Designing a nanobody against a bacterial HNH endonuclease

The target was a bacterial HNH endonuclease, a member of a family of nucleic acid cutting enzymes. The site was a patch of helix and loop that mixes hydrophobic and polar side chains.

Target sequence: MAMARHKSRRDFLTGEDFLKAEREKARKLRQTKWWRRKCASGICYYCGRKFKPSELTMDHLIPLAQGGKSVRENLVPACKECNNKKKYLMPWEWDEYLARLKGGTNES

Starting nanobody (VHH): EVQLVESGGGLVQAGESLRLSCAASGSITGVIYSGWYRQPPGKQREGVAAISSGGDTYYAESVKGRFAISKANAKNTVYLQMNSLRPEDTAVYYCKVVTIGGSYWGQGTQVTVSS

Computed backbone of the complex, before any changes:
Amino acid sequence: MAMARHKSRRDFLTGEDFLKAEREKARKLRQTKWWRRKCASGICYYCGRKFKPSELTMDHLIPLAQGGKSVRENLVPACKECNNKKKYLMPWEWDEYLARLKGGTNES
Amino acid sequence: EVQLVESGGGLVQAGESLRLSCAASGSITGVIYSGWYRQPPGKQREGVAAISSGGDTYYAESVKGRFAISKANAKNTVYLQMNSLRPEDTAVYYCKVVTIGGSYWGQGTQVTVSS
């Protein structure tokens, strides 16, 4: 039975040290005026619905666990519902969910 | 502009294998996931398999255990190994790449599985 932490490296570029560093970068970015302004409109990046700025979380478009970095182009404000759905839906279910939220009017 | 080109489709007999490839014509950055969809005759397009930027794989129940998705990052190419093919796998197969800047679709490649 495996008792040690299983290291699964796709390349040498991912790992626990990477995750720790990128989480710290994200923490620092959350404290910046840039992030506060990005949340100020209250708009969830995914669904487009309006929330209080305090209800928006910092979400990585490419998740940290998948090698995403804490850089501005990878960081978007997301509501709790979309953050949860993105985490648990199959890719094609996620696409369908987003299409439905945009009014289901077209183009999914 | 980036284009996705599928290849590897064709006519095969039930029980045989095919390997689909999806190659990008240019550089794609910010990939979130890549995947394969299929559209069977007279039916809506459905998800088949996906691979995340970090290498996690996802499969529709109907293909789990028979199909395997993989990628070669150095070649900007995504593969779908299709084993133990059945007539119901007959469809046009489409490659999709989702990036932080948008999504790309391939033109489709026909797979026909005869009994």
């Amino acid at each position: 039975m495996a008792m040690a932490r299983h290291k699964s490296r796709r390349d040498f570029l991912t790992g626990e040290d990477f995750l720790k560093a990128e989480r710290e970068k994200a923490r620092k970015l959350r404290q910046t005026k840039w992030w506060r302004r990005k949340c100020a409109s209250g708009i969830c990046y995914y669904c487009g619905r309006k929330f209080k700025p305090s209800e928006l979380t910092m979400d990585h478009l490419i998740p940290l666990a998948q090698g995403g970095k804490s850089v501005r182009e990878n960081l978007v404000p997301a509501c709790k519902e979309c953050n949860n759905k993105k985490k648990y839906l199959m890719p094609w279910e996620w696409d369908e969910y987003l299409a439905r939220l945009k009014g289901g009017t077209n183009e999914s | 502009e980036v284009q996705l080109v599928e290849s590897g489709g064709g006519l095969v007999q039930a029980g045989e294998s095919l390997r689909l490839s999806c190659a990008a014509s240019g550089s794609i950055t910010g990939v979130i996931y890549s995947g394969w969809y299929r559209q069977p005759p007279g039916k809506q397009r459905e998800g088949v398999a996906a691979i995340s930027s970090g290498g996690d794989t996802y499969y529709a129940e109907s293909v789990k255990g028979r199909f395997a998705i993989s990628k070669a990052n150095a070649k900007n190419t995504v593969y779908l190994q299709m084993n133990s093919l059945r007539p119901e796998d007959t469809a046009v197969y489409y490659c999709k790449v989702v990036t932080i800047g948008g999504s790309y679709w391939g033109q489709g490649t026909q797979v026909t599985v005869s009994s």

Every structure and outcome here was computed rather than measured, so the effects on binding are best read as plausible predictions. Numbering runs sequentially along each chain and follows no antibody scheme.

On the target, loops supplied L61, I62, Q66, G67 and M90, and helices supplied E73, N74, P91, W92 and D95. In the starting binder, CDR2 residues S52, S53, G54 and D56 hydrogen bonded to target Q66. Binder Y33, Y37, A50 and Y58 covered the target's M90 to W92 stretch, while Y33, Y37 and K96 made polar contacts with target D95. Binder I32 and I100 met target L61, with I100 also reaching I62 and E73. Each trial was made on the baseline, meaning the best design up to that point.

1. G54Q put a glutamine in CDR2, replacing a glycine whose backbone hydrogen bonded to target Q66. It underperformed the starting design by a wide margin in silico and was dropped. No reliable binding arrangement emerged, so there were no new contacts to read. Glycine permits backbone angles that other residues find costly, and this turn may depend on them.

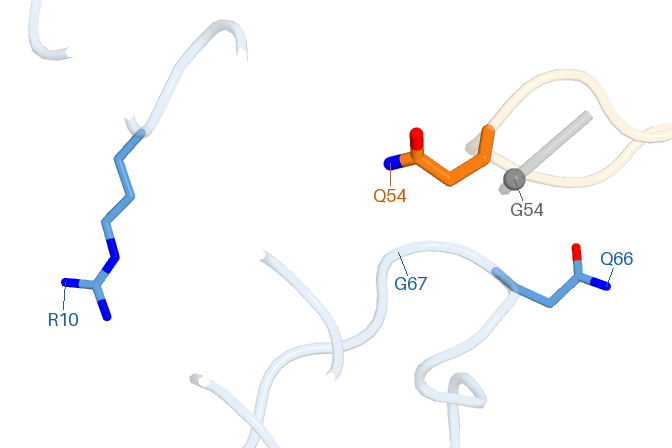
G54Q near target R10, Q66 and G67, with the old side chain in gray, the new one in orange and target residues in blue. The close-ups each come from a single predicted structure, whose polar contacts are dashed; only those that persist from model to model count as bonds in the text.

2. A50W swapped the small CDR2 side chain resting on target P91 for a tryptophan. In silico, the variant heavily underperformed the baseline. W50 lay against target W92 and binder Y33 gained packing on D95, but binder Y37 lost both W92 and D95, and I32 left L61. The large ring probably displaced its neighbors in a space better suited to alanine.

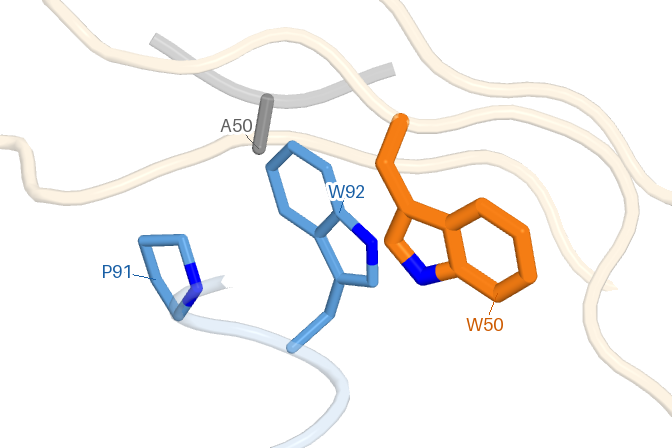
A50W beside target P91 and W92.

3. S52T/Y58R changed a CDR2 serine that hydrogen bonded to target Q66 and a tyrosine that lay across M90, P91 and W92. The pair ran about level with the baseline in silico and was not kept. T52 preserved the bond, as its hydroxyl would allow, while R58 held only M90 and binder Y33 lost its hydrogen bond to D95. The aromatic ring at 58 seemed dispensable, although one edit could have offset the other.

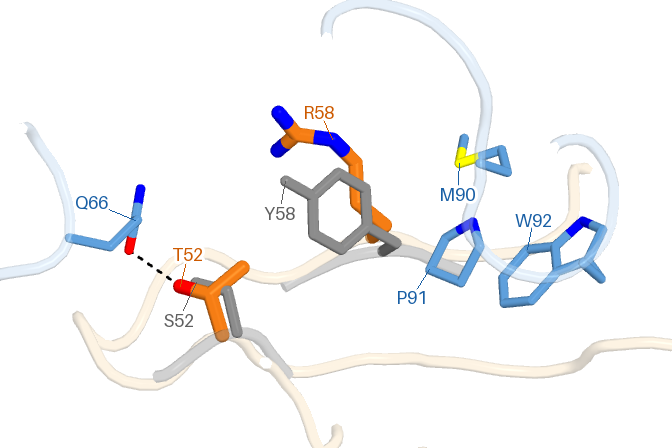
S52T/Y58R with target Q66, M90, P91 and W92.

4. I32Y placed a tyrosine in CDR1, where isoleucine had leaned on target L61. The result greatly underperformed in silico. Y32 instead reached target I62, P63, K86 and W94. Binder Y33 gained contacts with D95 and the P91 backbone, and Y58 bonded to Q66, but S52, G54 and D56 all lost their bonds to Q66. The differently shaped side chain likely shifted the binder at the expense of the CDR2 network.

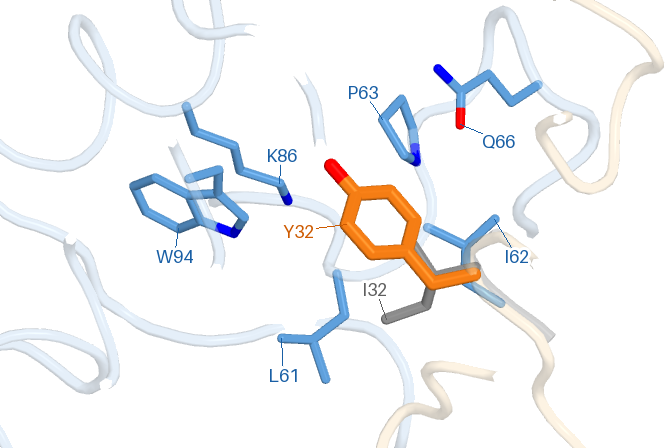
I32Y among target L61, I62, P63, Q66, K86 and W94.

5. G30N/G54S replaced a CDR1 glycine that only grazed target I62 and the CDR2 glycine bonded to Q66. This design underperformed the baseline in silico. N30 remained at the fringe of I62. S54 rested against Q66 without the backbone bond, and binder S52 and D56 lost their bonds to Q66 too. The contacts pointed toward position 54, though this trial alone could not separate the edits.

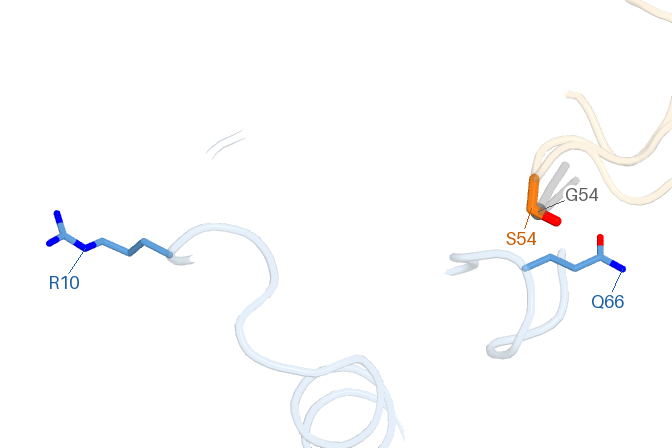
G54S near target R10 and Q66.

6. G54W gave the largest side chain to the glycine whose backbone bonded to target Q66. It underperformed severely in silico, and the binder could not be placed on the target with confidence. As with glutamine, the likely problem was a turn that needs glycine's flexibility or its lack of a side chain.

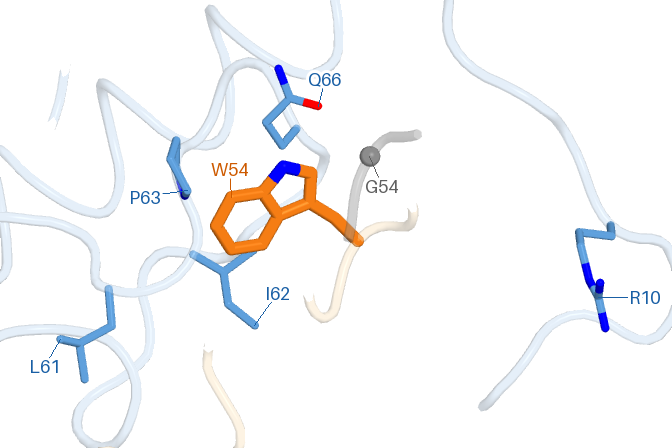
G54W with target R10, L61, I62, P63 and Q66.

7. G101R introduced an arginine at a CDR3 glycine that had no persistent contact with the target. The edit outperformed the starting design in silico and became part of the baseline. R101 made no lasting contact either, so the contacts did not explain the gain. A stiffer CDR3 or a longer-range charge effect is possible, but both are conjecture.

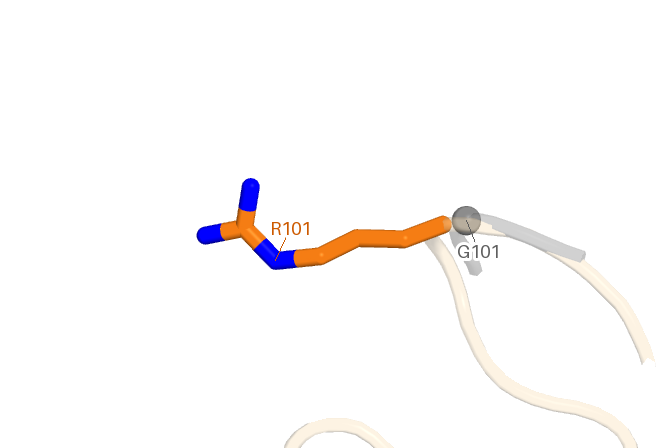
G101R, with no target residue close enough to be drawn.

8. V31N/K96F, made on the G101R baseline, altered a CDR1 valine that brushed target I62 and the CDR3 lysine that formed a salt bridge with D95. Together they underperformed by a large margin in silico. N31 still only brushed I62, and F96 hardly reached W92. Binder Y37 gained a bond to the W92 backbone, and V98 and S103 picked up D95, while I100 lost E73. Removing the charge that paired with D95 is the most plausible cause, but K96F was not tested alone.

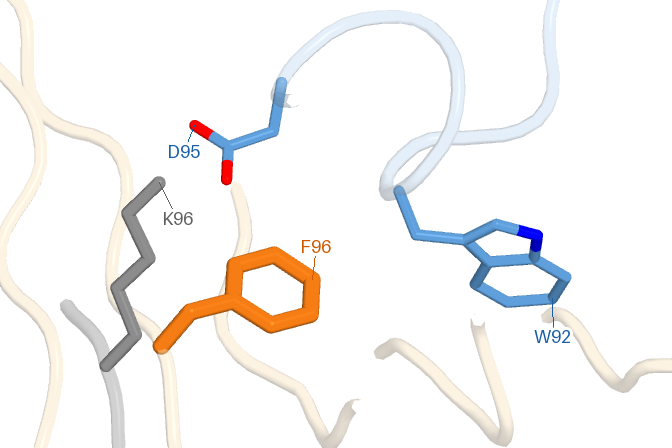
K96F beside target W92 and D95.

9. D56V/Y59K replaced a CDR2 aspartate that hydrogen bonded to target Q66 and a tyrosine at the edge of M90 and W92. Performance in silico was essentially unchanged, and the baseline stayed. V56 kept only a faint contact with Q66, K59 was as peripheral as the tyrosine, and binder G54 lost its backbone bond to Q66. Part of the Q66 network could apparently be spared, unless the lysine compensated in some unseen way.

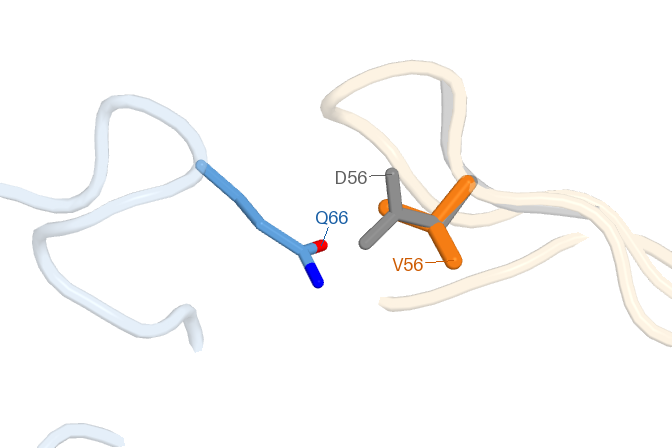
D56V next to target Q66.

10. I32F put a phenyl ring in place of the CDR1 isoleucine, which in this baseline touched target L61 and I62. In silico it underperformed sharply, yielding no dependable model of the complex. Phenylalanine lacks tyrosine's hydroxyl yet fared similarly, which suggested that side-chain shape mattered here and that hydrophobicity was not enough.

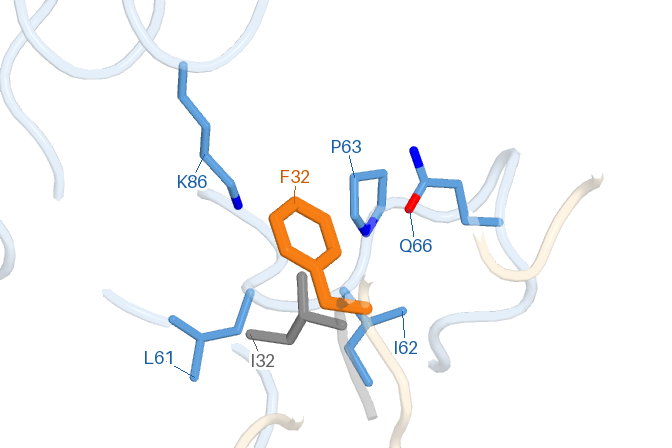
I32F among target L61, I62, P63, Q66 and K86.

11. G54S, this time alone, added a small polar side chain to the glycine bonded to target Q66. It underperformed the baseline in silico. The pattern of trial 5 returned: S54 sat against Q66, and the hydrogen bonds from binder positions 52, 54 and 56 disappeared. The serine was therefore enough to cause a loss without G30N, probably by distorting the turn that presents those groups.

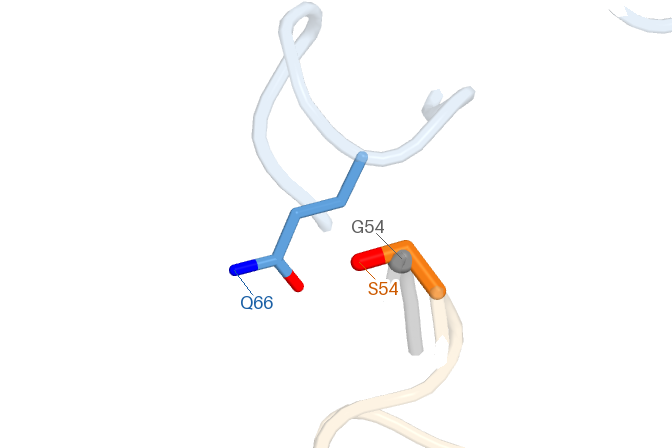
G54S next to target Q66.

12. S53N/Y58K changed a CDR2 serine that by now only skimmed target I62 and Q66, along with the tyrosine covering M90, P91 and W92. The combination outperformed the baseline in silico, and both edits were carried forward with G101R. N53 packed against I62 and hydrogen bonded to the Q66 backbone, while K58 lay along M90 and P91. Binder S52 and D56 closed in on Q66, and G54 gained a backbone-to-backbone bond with it. Asparagine's longer reach may have seated the loop, with lysine's methylenes standing in for the ring, but neither edit could be credited separately.

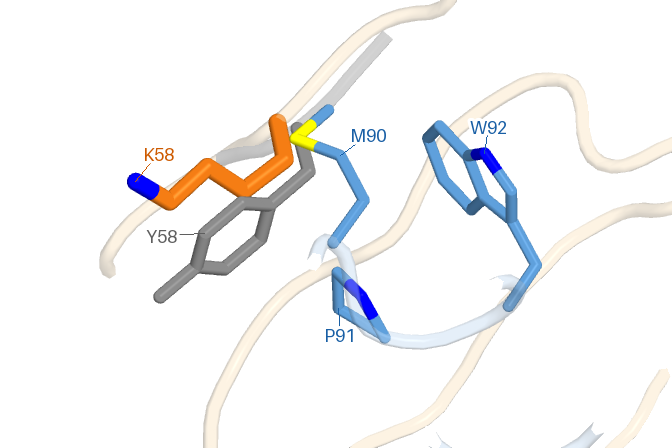
Y58K with target M90, P91 and W92.

13. I32L exchanged the CDR1 isoleucine on target L61 for its isomer, leucine. The variant underperformed the new baseline by a long way in silico. L32 touched both L61 and I62, but binder N53 lost I62 and S52 lost its hold on Q66. Leucine branches one carbon farther from the backbone, and that shape may have crowded CDR2 away from its partners. An edit that looks conservative need not behave that way at a close-fitting interface.

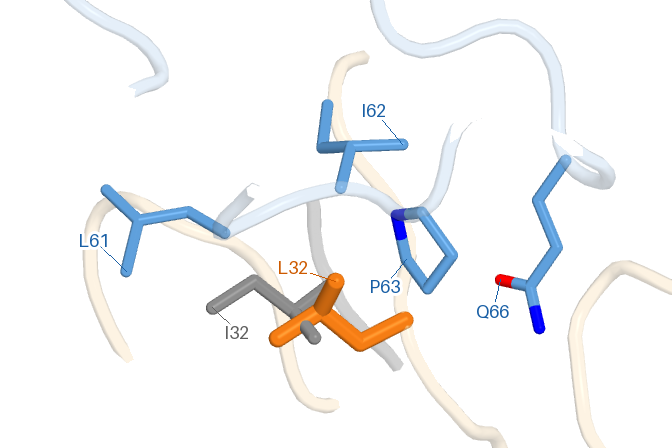
I32L near target L61, I62, P63 and Q66.

14. A50V/I100W enlarged the CDR2 alanine on target P91 and the CDR3 isoleucine on L61, I62 and E73. This pair strongly underperformed in silico. With no trustworthy placement of the binder, contacts offered no explanation. Crowding at either position was plausible, and would agree with the A50W result, but the blame could not be divided.

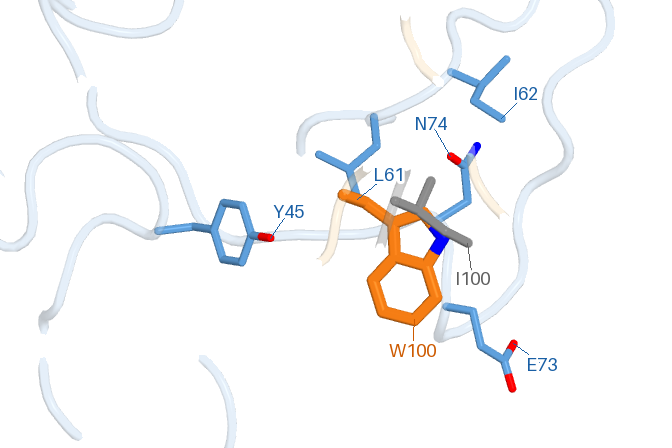
I100W among target Y45, L61, I62, E73 and N74.

15. G54E brought an acidic side chain to the CDR2 glycine, whose hydrogen bonding to target Q66 now included the backbone-to-backbone link. In silico, the edit underperformed. E54 lay against Q66 and G67 without those bonds, and binder N53 lost both I62 and the Q66 backbone. The drop was smaller than for the similarly sized glutamine, albeit on a different baseline. Across the substitutions here, the common cause seemed to be the loss of glycine itself.

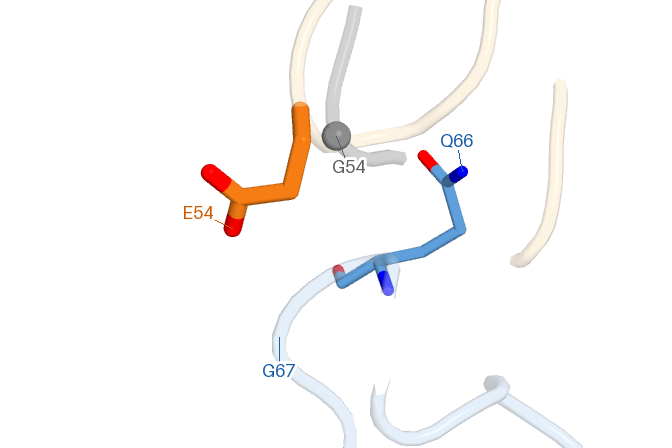
G54E beside target Q66 and G67.

16. G55N/D56Y edited adjacent CDR2 residues, a glycine in marginal contact with target Q66 and the aspartate that both packed against Q66 and bonded to it. The design underperformed drastically in silico. N55 had no stable target contact, and Y56 kept the packing without the bond. Binder S52 also lost its packing on Q66, and G54 its backbone-to-backbone bond. Since losing the aspartate had been tolerated in trial 9, tyrosine's bulk or a changed turn at 55 was the likelier cause.

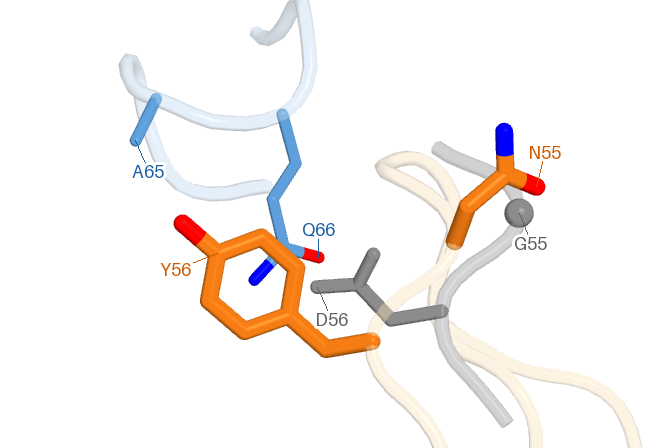
G55N/D56Y near target A65 and Q66.

17. S52M substituted a long, nonpolar side chain for the CDR2 serine that touched and hydrogen bonded to target Q66. It outperformed the baseline in silico and was kept. M52 gave up the hydrogen bond but still packed against Q66. Flexible methionine may have covered the glutamine more fully, while neighboring binder residues continued to satisfy its polar groups.

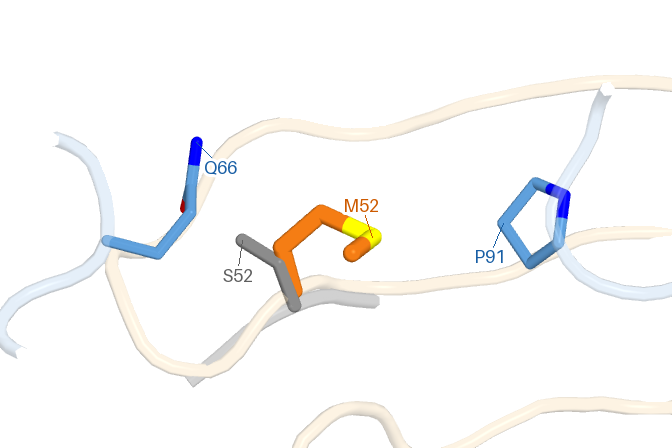
S52M with target Q66 and P91.

The best design overall was that of trial 17, carrying S52M/S53N/Y58K/G101R. It far outperformed the starting nanobody in silico, and its interface was predicted with confidence.

Final sequence: EVQLVESGGGLVQAGESLRLSCAASGSITGVIYSGWYRQPPGKQREGVAAIMNGGDTKYAESVKGRFAISKANAKNTVYLQMNSLRPEDTAVYYCKVVTIRGSYWGQGTQVTVSS

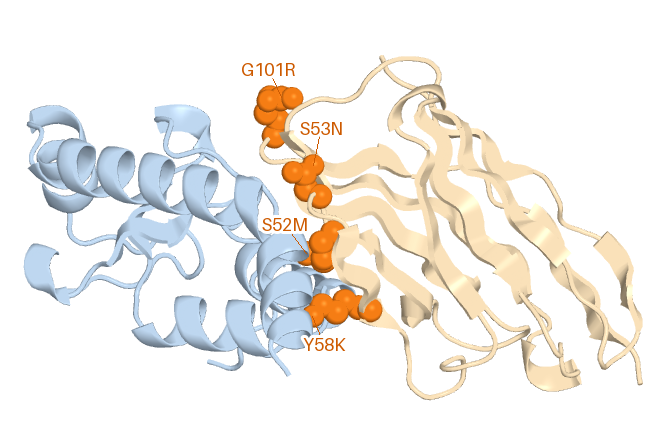
The whole final complex, with the target in pale blue, the binder in pale orange and the side chains that differ from the start as orange spheres.

As for what this target wants, the predictions favored a CDR2 fitted closely around target Q66. That meant methionine at binder position 52 for packing, asparagine at 53 to reach target I62 and the Q66 backbone, and glycine at 54 for backbone hydrogen bonding. Binder D56 added a polar contact, although valine was tolerated there alongside Y59K.

Around target M90, P91 and W92, the favored design kept a small A50 and the aromatic Y33 and Y37, though those tyrosines were never varied. Position 58 accepted a ring or, in paired edits, a long basic side chain. Target D95 was met by the positive charge of binder K96 and a hydrogen bond from Y33. The hydrophobic L61 and I62 patch was served by isoleucines at binder positions 32 and 100, with firmer evidence for 32. Arginine at 101 helped for reasons the contacts did not reveal.

The predictions argued against replacing G54, putting leucine or an aromatic residue at 32, or putting tryptophan at 50. Less certainly, because the edits came in pairs, they also disfavored removing the K96 charge, A50V/I100W and G55N/D56Y. New contacts at an edited residue often came with losses among its neighbors, so an edit is best judged by its predicted effect on the whole interface.